The target is a transcriptional regulator of the AlpA family from Lentibacter algarum; the sequence shown may be one domain of it.

Target: MSKITYIALDKVLNRVDGSKSTIYAKMGEGLFPSSIKIGDRRVVWIEHEIDAMTRAYLSCPSQEELKAIVKTLETKRLEVEVSDVR

Starting binder, the first parent: GPTLRETLETYIRAIELFARVAREAGPRGADFYLDVAFHLVDQADRKIAAGLRSPDPDDRRAARELRPVVAREKRILTAMREEFERQLRAAQ

Predicted complex (target, then binder):
Amino acid sequence: MSKITYIALDKVLNRVDGSKSTIYAKMGEGLFPSSIKIGDRRVVWIEHEIDAMTRAYLSCPSQEELKAIVKTLETKRLEVEVSDVR
Amino acid sequence: GPTLRETLETYIRAIELFARVAREAGPRGADFYLDVAFHLVDQADRKIAAGLRSPDPDDRRAARELRPVVAREKRILTAMREEFERQLRAAQ
Repeated sequence: MSKITYIALDKVLNRVDGSKSTIYAKMGEGLFPSSIKIGDRRVVWIEHEIDAMTRAYLSCPSQEELKAIVKTLETKRLEVEVSDVR
Repeated sequence: GPTLRETLETYIRAIELFARVAREAGPRGADFYLDVAFHLVDQADRKIAAGLRSPDPDDRRAARELRPVVAREKRILTAMREEFERQLRAAQ
């Protein structure tokens, strides 16, 4: 069933085989999905967005393709939030 | 920055990428990837709508030429979702 699972940085790094500095640089360039702050101390990512990125990387996408994908994931995330506000 | 044509071609390639990912994931795994592909279609359609109104004739031409290409991608995604739904029903 579809539920949103959040994962921390260590799980992200295991899946995308990168470093903290690389992930944060990519986020600043729009090449990786933005993290979400939960409370004061937790920074997390949405698991299905990270999994979509790992699947996309297998196709060797261009930077522009990655930007389009990331923009779309972030837009989709907001549309779900609006739907849940009842 | 990129032209509207370059942007739309990028979106079309991303749509095709997620169509392949969805097909590989199969009927039980494809749902999220099809959702991503349909959202990419929506973004491309918004850019097409803006392009049709652009003062730049190159943008208007790109929007007119690529609109049917995006529409075809949408039909392919729709057919894939329907086929996967049929397969899930047959498996119940």

All the structures and binding outcomes below are computed from models, and none of them has been measured.

Step one is a single mutation, Y33->D, in the binder's second helix. Predicted affinity is far lower, so the parent stays as it is. In the parent, Y33 packs against target A52 and R55. D33 still reaches R55 and even forms a salt bridge with it, but contact with A52 is gone. The likely reason is that a small acid can't replace the broad aromatic surface, even with a favorable charge pairing.

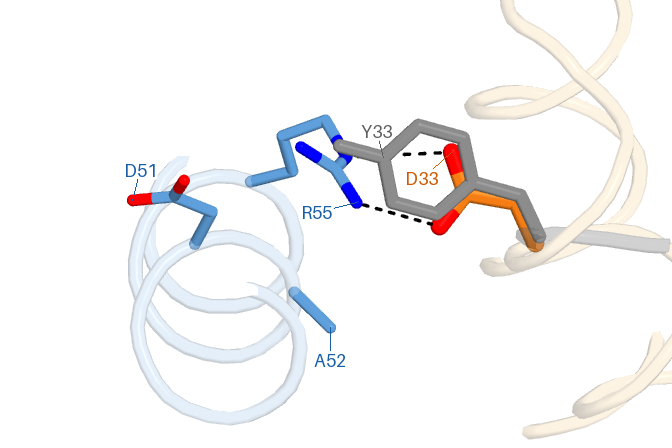
Close-up of Y33->D near target D51, A52 and R55, with the old side chain in gray, the new one in orange and target residues in blue. In every panel, a dashed line is a polar contact in that particular model; only those that persist from model to model count as bonds in the text.

The next step makes two mutations together, T10->N in helix 1 and F32->I in helix 2. The pair is far less likely to bind, by the model, and is dropped. T10 sits against target E64 and E65, while F32 fills a pocket lined by H48, L73 and K76. The model gives no trustworthy placement for the double mutant, so its new contacts can't be read. Losing the ring of F32 is a plausible cause, but this step can't separate it from T10->N.

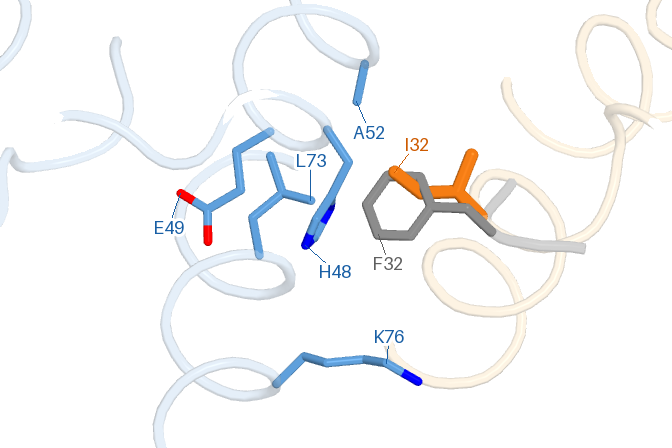
Close-up of F32->I with target H48, E49, A52, L73 and K76.

Now A25->G in helix 1 comes with L40->Y in helix 2. This scores far below the parent, which is kept. A25 only grazes target R55, whereas L40 packs on A68 and T72. Again the predicted complex is too uncertain to show what the new residues do. The larger, more polar tyrosine may suit L40's greasy spot poorly, though the glycine could also be at fault.

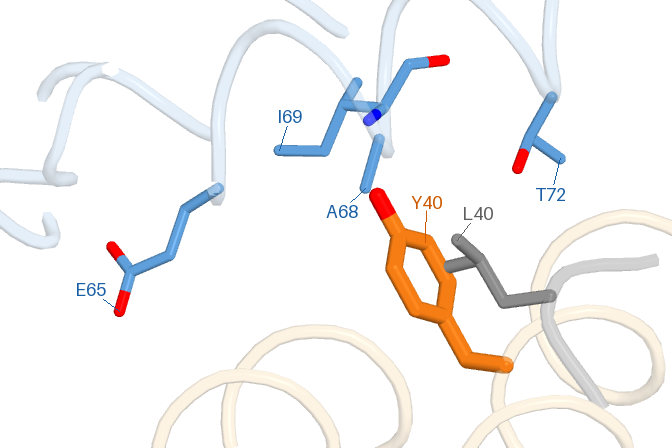
Close-up of L40->Y with target E65, A68, I69 and T72.

Another helix 2 pair follows: H39->Y and Q43->L. Together they are predicted to impair binding severely, and the parent stands. H39 touches target T72, K76 and E79 and hydrogen-bonds to E79; Q43 has only light contact with K71, T72 and T75. Both mutations remove polar groups from a fairly polar patch, which may matter, but without a reliable pose neither can be singled out.

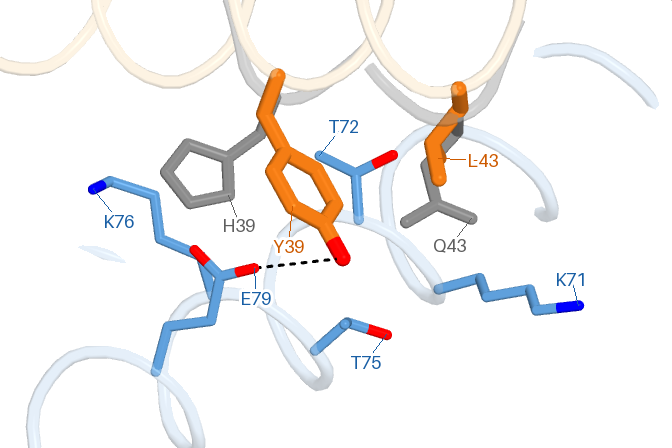
Close-up of H39->Y and Q43->L with target K71, T72, T75, K76 and E79.

A37->G, also in helix 2, is tested alone. Predicted affinity is higher, and the mutation is carried forward. A37 has no steady contact with the target, and neither does G37. The contacts therefore don't explain the gain. Glycine usually makes a helix less stable, so this isn't a result to generalize from.

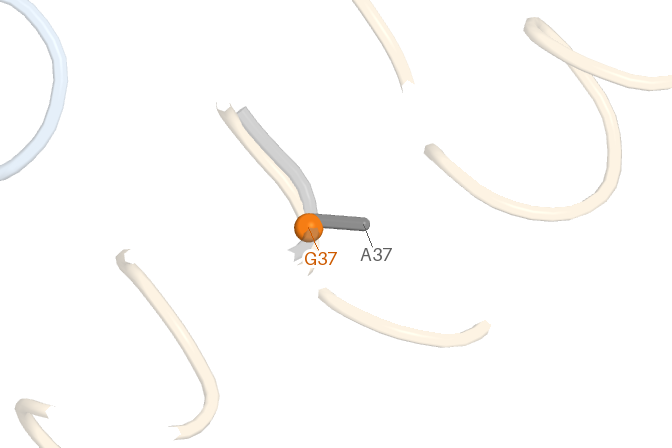
Close-up of A37->G, where no target residue is close enough to be drawn.

On that new parent, V21->I in helix 1 is combined with M80->I in helix 3. The pair is predicted to improve binding and becomes part of the parent. V21 packs on target R55; I21, one carbon larger, also reaches A56. Elsewhere, binder R20 gains a hydrogen bond to S59 while L17 loses its contact with S59. Residue 80 has no steady target contact before or after. The extra greasy contact at 21 may help, but the step doesn't show which mutation matters.

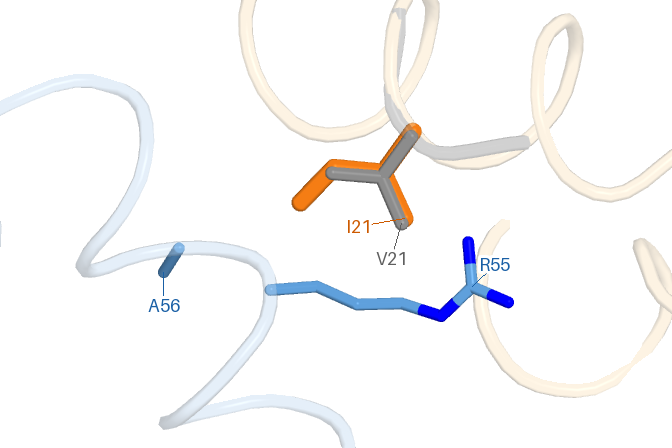
Close-up of V21->I with target R55 and A56.

V36->E puts an acid in the middle of helix 2. It scores far below the parent and is not kept. V36 packs on target L73; E36 turns to K76 instead and forms a salt bridge. Several helix 1 contacts also shift: T10 and R13 lose their hold on E65, and F18 loses A52, although L17 picks up P61 and I69. Presumably the new charge pair doesn't repay the lost greasy contact and the disturbance around it.

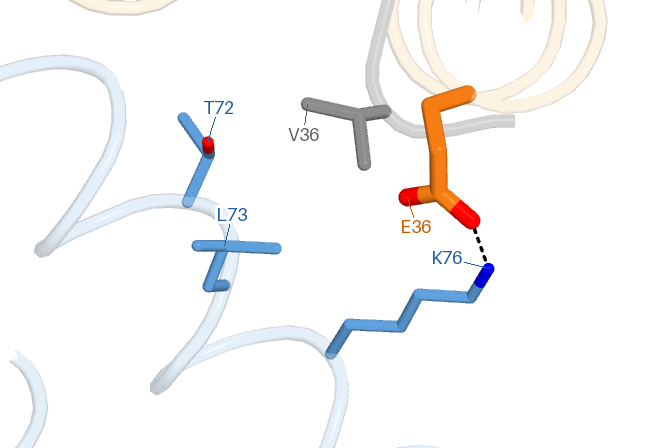
Close-up of V36->E with target T72, L73 and K76.

Position 33 comes up again, this time as Y33->K. By the model, this is much less likely to bind, and the parent is unchanged. Y33 here packs on target A52 and R55 and hydrogen-bonds to R55. The lysine version has no dependable pose, so its contacts are unknown. Still, lysine lacks the aromatic ring, as aspartate did, and it would also bring a positive charge toward a positive arginine.

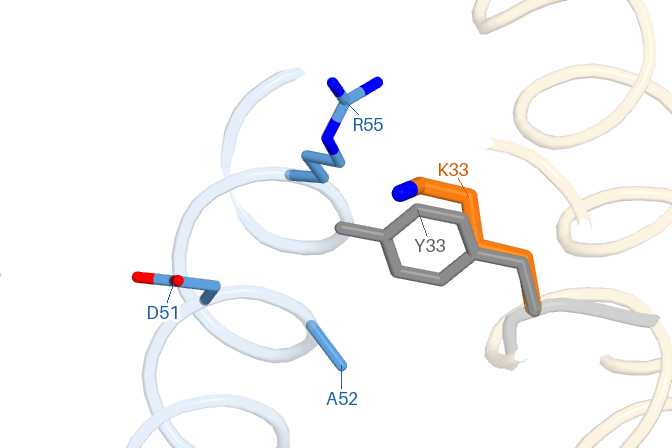
Close-up of Y33->K, laid onto the earlier design's pose, with target D51, A52 and R55.

Two neighbors on helix 2 change next, H39->I and L40->I. Predicted affinity drops sharply, and both are discarded. I39 keeps target T72 and K76 but loses E79 along with its hydrogen bond. I40 keeps T72 but loses A68. Nearby, V36 trades L73 for T72. Isoleucine is as greasy as leucine but shaped differently, so fit at 40 may be part of the problem; the pairing leaves that open.

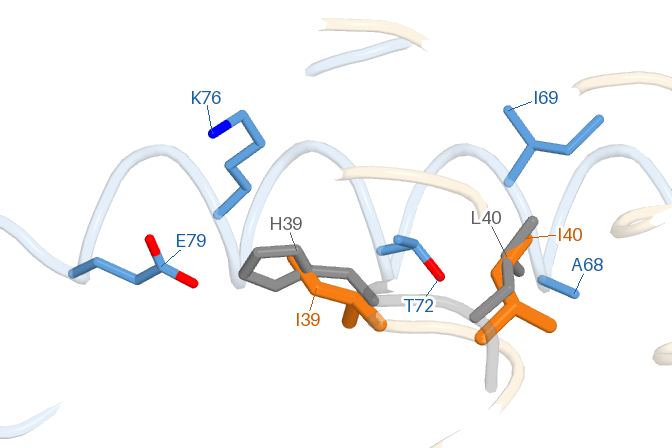
Close-up of H39->I and L40->I with target A68, I69, T72, K76 and E79.

L17->I is a single, conservative mutation in helix 1. It scores above the parent and replaces it. L17 packs on target A56, while I17 touches both A56 and S59, and neighboring binder residue A14 now reaches I69. Greasiness barely changes here, so the gain probably comes from a slightly better fit of the branched side chain.

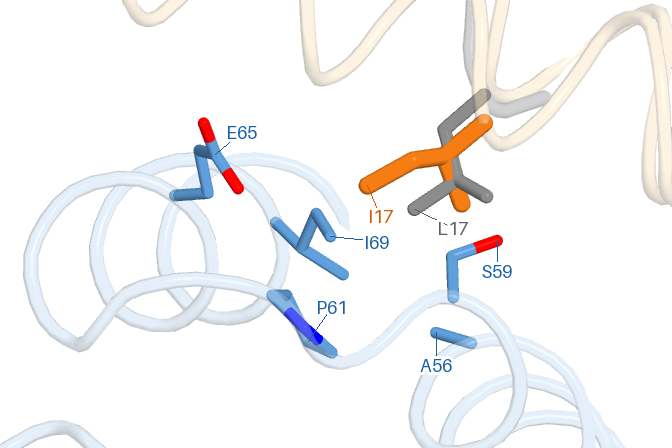
Close-up of L17->I with target A56, S59, P61, E65 and I69.

D35->Y follows in helix 2, and predicted affinity is lower, though not drastically. The parent keeps its aspartate. Both residues pack on target K76, so contact alone doesn't separate them. What differs is charge: D35 offers a negative group beside a positive lysine, and tyrosine doesn't.

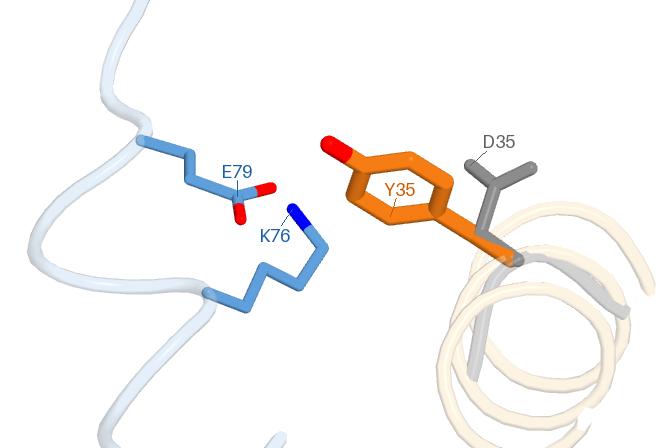
Close-up of D35->Y with target K76 and E79.

The same position is tried as D35->Q, together with A25->Y in helix 1. The double mutant is predicted to bind far worse, and the parent holds. On paper it gains contacts: Y25 packs on and hydrogen-bonds to target R55, and Q35 hydrogen-bonds to K76. In exchange, I21 loses A56 and Y33 loses its hydrogen bond to R55. Perhaps the bulky Y25 crowds the side chains already working around R55, but the loss of charge at 35 can't be ruled out.

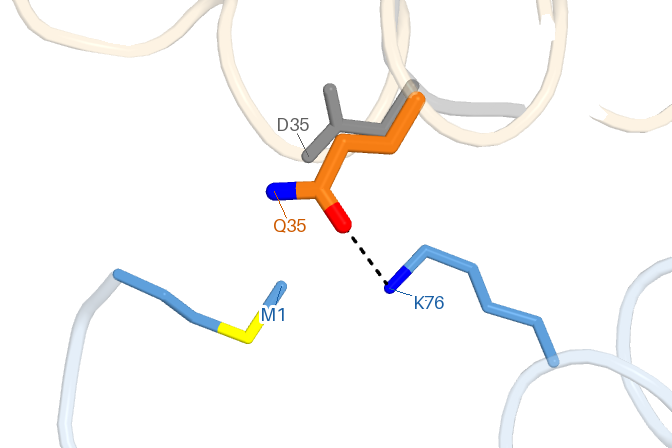
Close-up of D35->Q with target M1 and K76.

H39->F and L40->Y then change the 39/40 pair once more. Predicted affinity is far lower, and the parent remains. F39 packs on target T72 and T75 but gives up the hydrogen bond to E79. Y40 packs on A68 and T72 and adds several hydrogen bonds, to T72 and to the backbone of A68 and I69. Meanwhile, helix 1 loses contacts: T10 with E64, Y11 with A68 and A14 with I69. One reading is that the added bulk costs more in helix 1 than the new hydrogen bonds return.

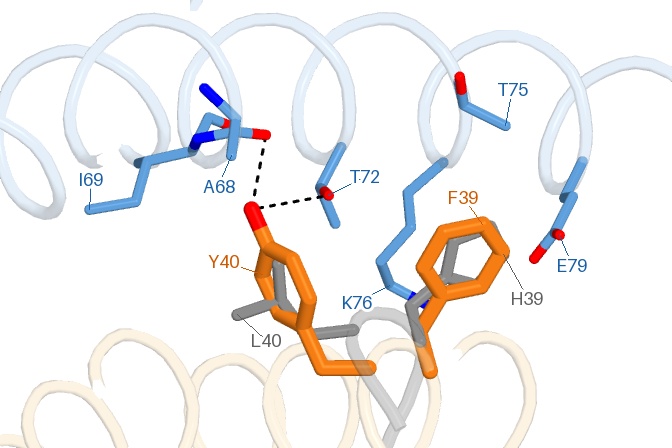
Close-up of H39->F and L40->Y with target A68, I69, T72, T75, K76 and E79.

D35->E keeps the acid and lengthens it. The score is essentially level with the parent, so the mutation isn't adopted. E35 still packs on target K76 and now forms a salt bridge with it. Since the aspartate already placed a negative charge near that lysine, the change in chemistry is small.

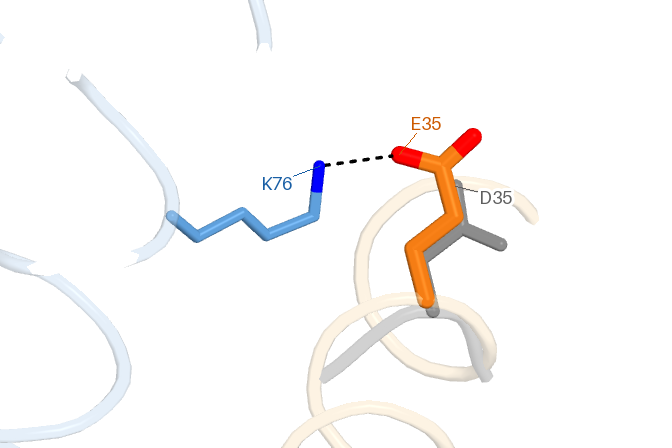
Close-up of D35->E with target K76.

I21->V puts the starting residue back at position 21. Predicted binding is about the same, and the parent keeps isoleucine. V21 holds target R55 but loses A56, which binder F18 picks up instead. That swap may be why so little changes. It also hints that the earlier gain with M80->I didn't rest mainly on residue 21, though the parent has changed since then.

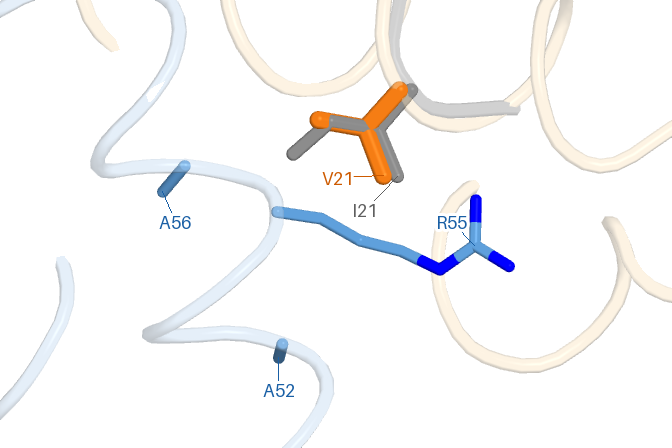
Close-up of I21->V with target R55, A52 and A56.

H39->E is the first mutation to test position 39 alone. The model sees no real difference, and the parent stays put. The hydrogen bond to target E79 is replaced by two like charges near each other, while E39 gains contact with K76, and binder F32 loses its own contact with K76. An attractive lysine and a repulsive glutamate may roughly cancel.

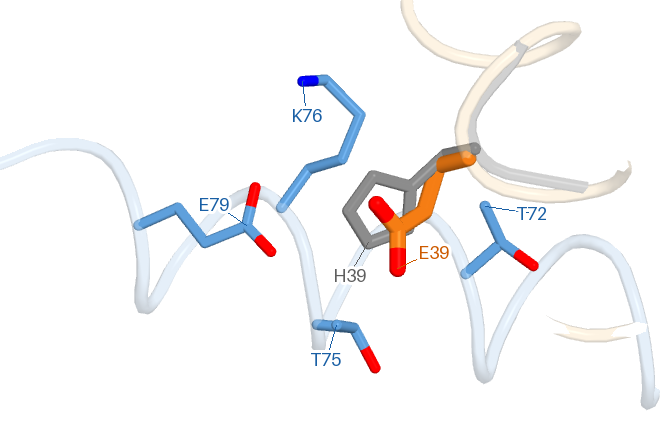
Close-up of H39->E with target T72, T75, K76 and E79.

F32->L tests position 32 without a partner. It is less likely to bind, by the model, and the parent is retained. F32 packs on target H48, L73 and K76; L32 keeps only H48, although F18 gains A56. Leucine is greasy too, so the likely shortfall is the size and flat face of the ring.

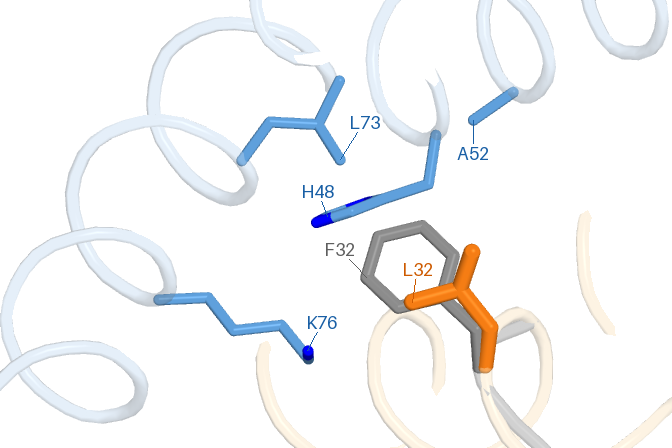
Close-up of F32->L with target H48, A52, L73 and K76.

That leaves the parent from the L17->I step as the overall best. It carries L17->I, V21->I, A37->G and M80->I, and it scores far above the starting binder.

Final binder: GPTLRETLETYIRAIEIFARIAREAGPRGADFYLDVGFHLVDQADRKIAAGLRSPDPDDRRAARELRPVVAREKRILTAIREEFERQLRAAQ

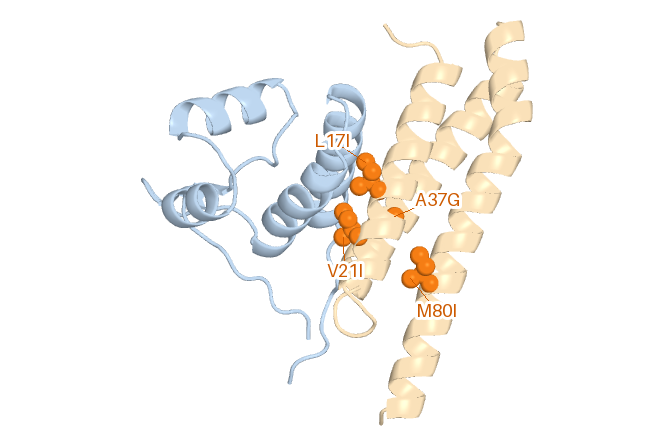
The whole final complex, with the target in pale blue, the binder in pale orange and the side chains that differ from the start as orange spheres.

So what does this target want? The predictions favor two binder helices that present a greasy, partly aromatic face with charges at its edge. Keep Y33 against target A52 and R55: both replacements scored far lower, even the one with a salt bridge. Keep a large aromatic at 32 for H48, L73 and K76, since leucine alone already costs predicted affinity. Position 36 wants a greasy residue near L73, not an acid.

In helix 1, isoleucine at 17 is favored over leucine beside A56 and S59, while 21 accepts valine or isoleucine against R55. At 35, use an acid facing K76; aspartate and glutamate look interchangeable, and tyrosine is worse. Position 39 tolerates histidine or glutamate, so the hydrogen bond to E79 doesn't seem essential.

Some lessons stay tentative. L40 is best left as leucine near T72, but its replacements were always tested alongside another mutation. The same caution covers T10, A25 and Q43. The gains that came with A37->G and with the V21->I and M80->I pair aren't clearly explained by contacts. Above all, be wary of buying a new salt bridge or hydrogen bond with lost greasy packing: in these models, that trade often fails.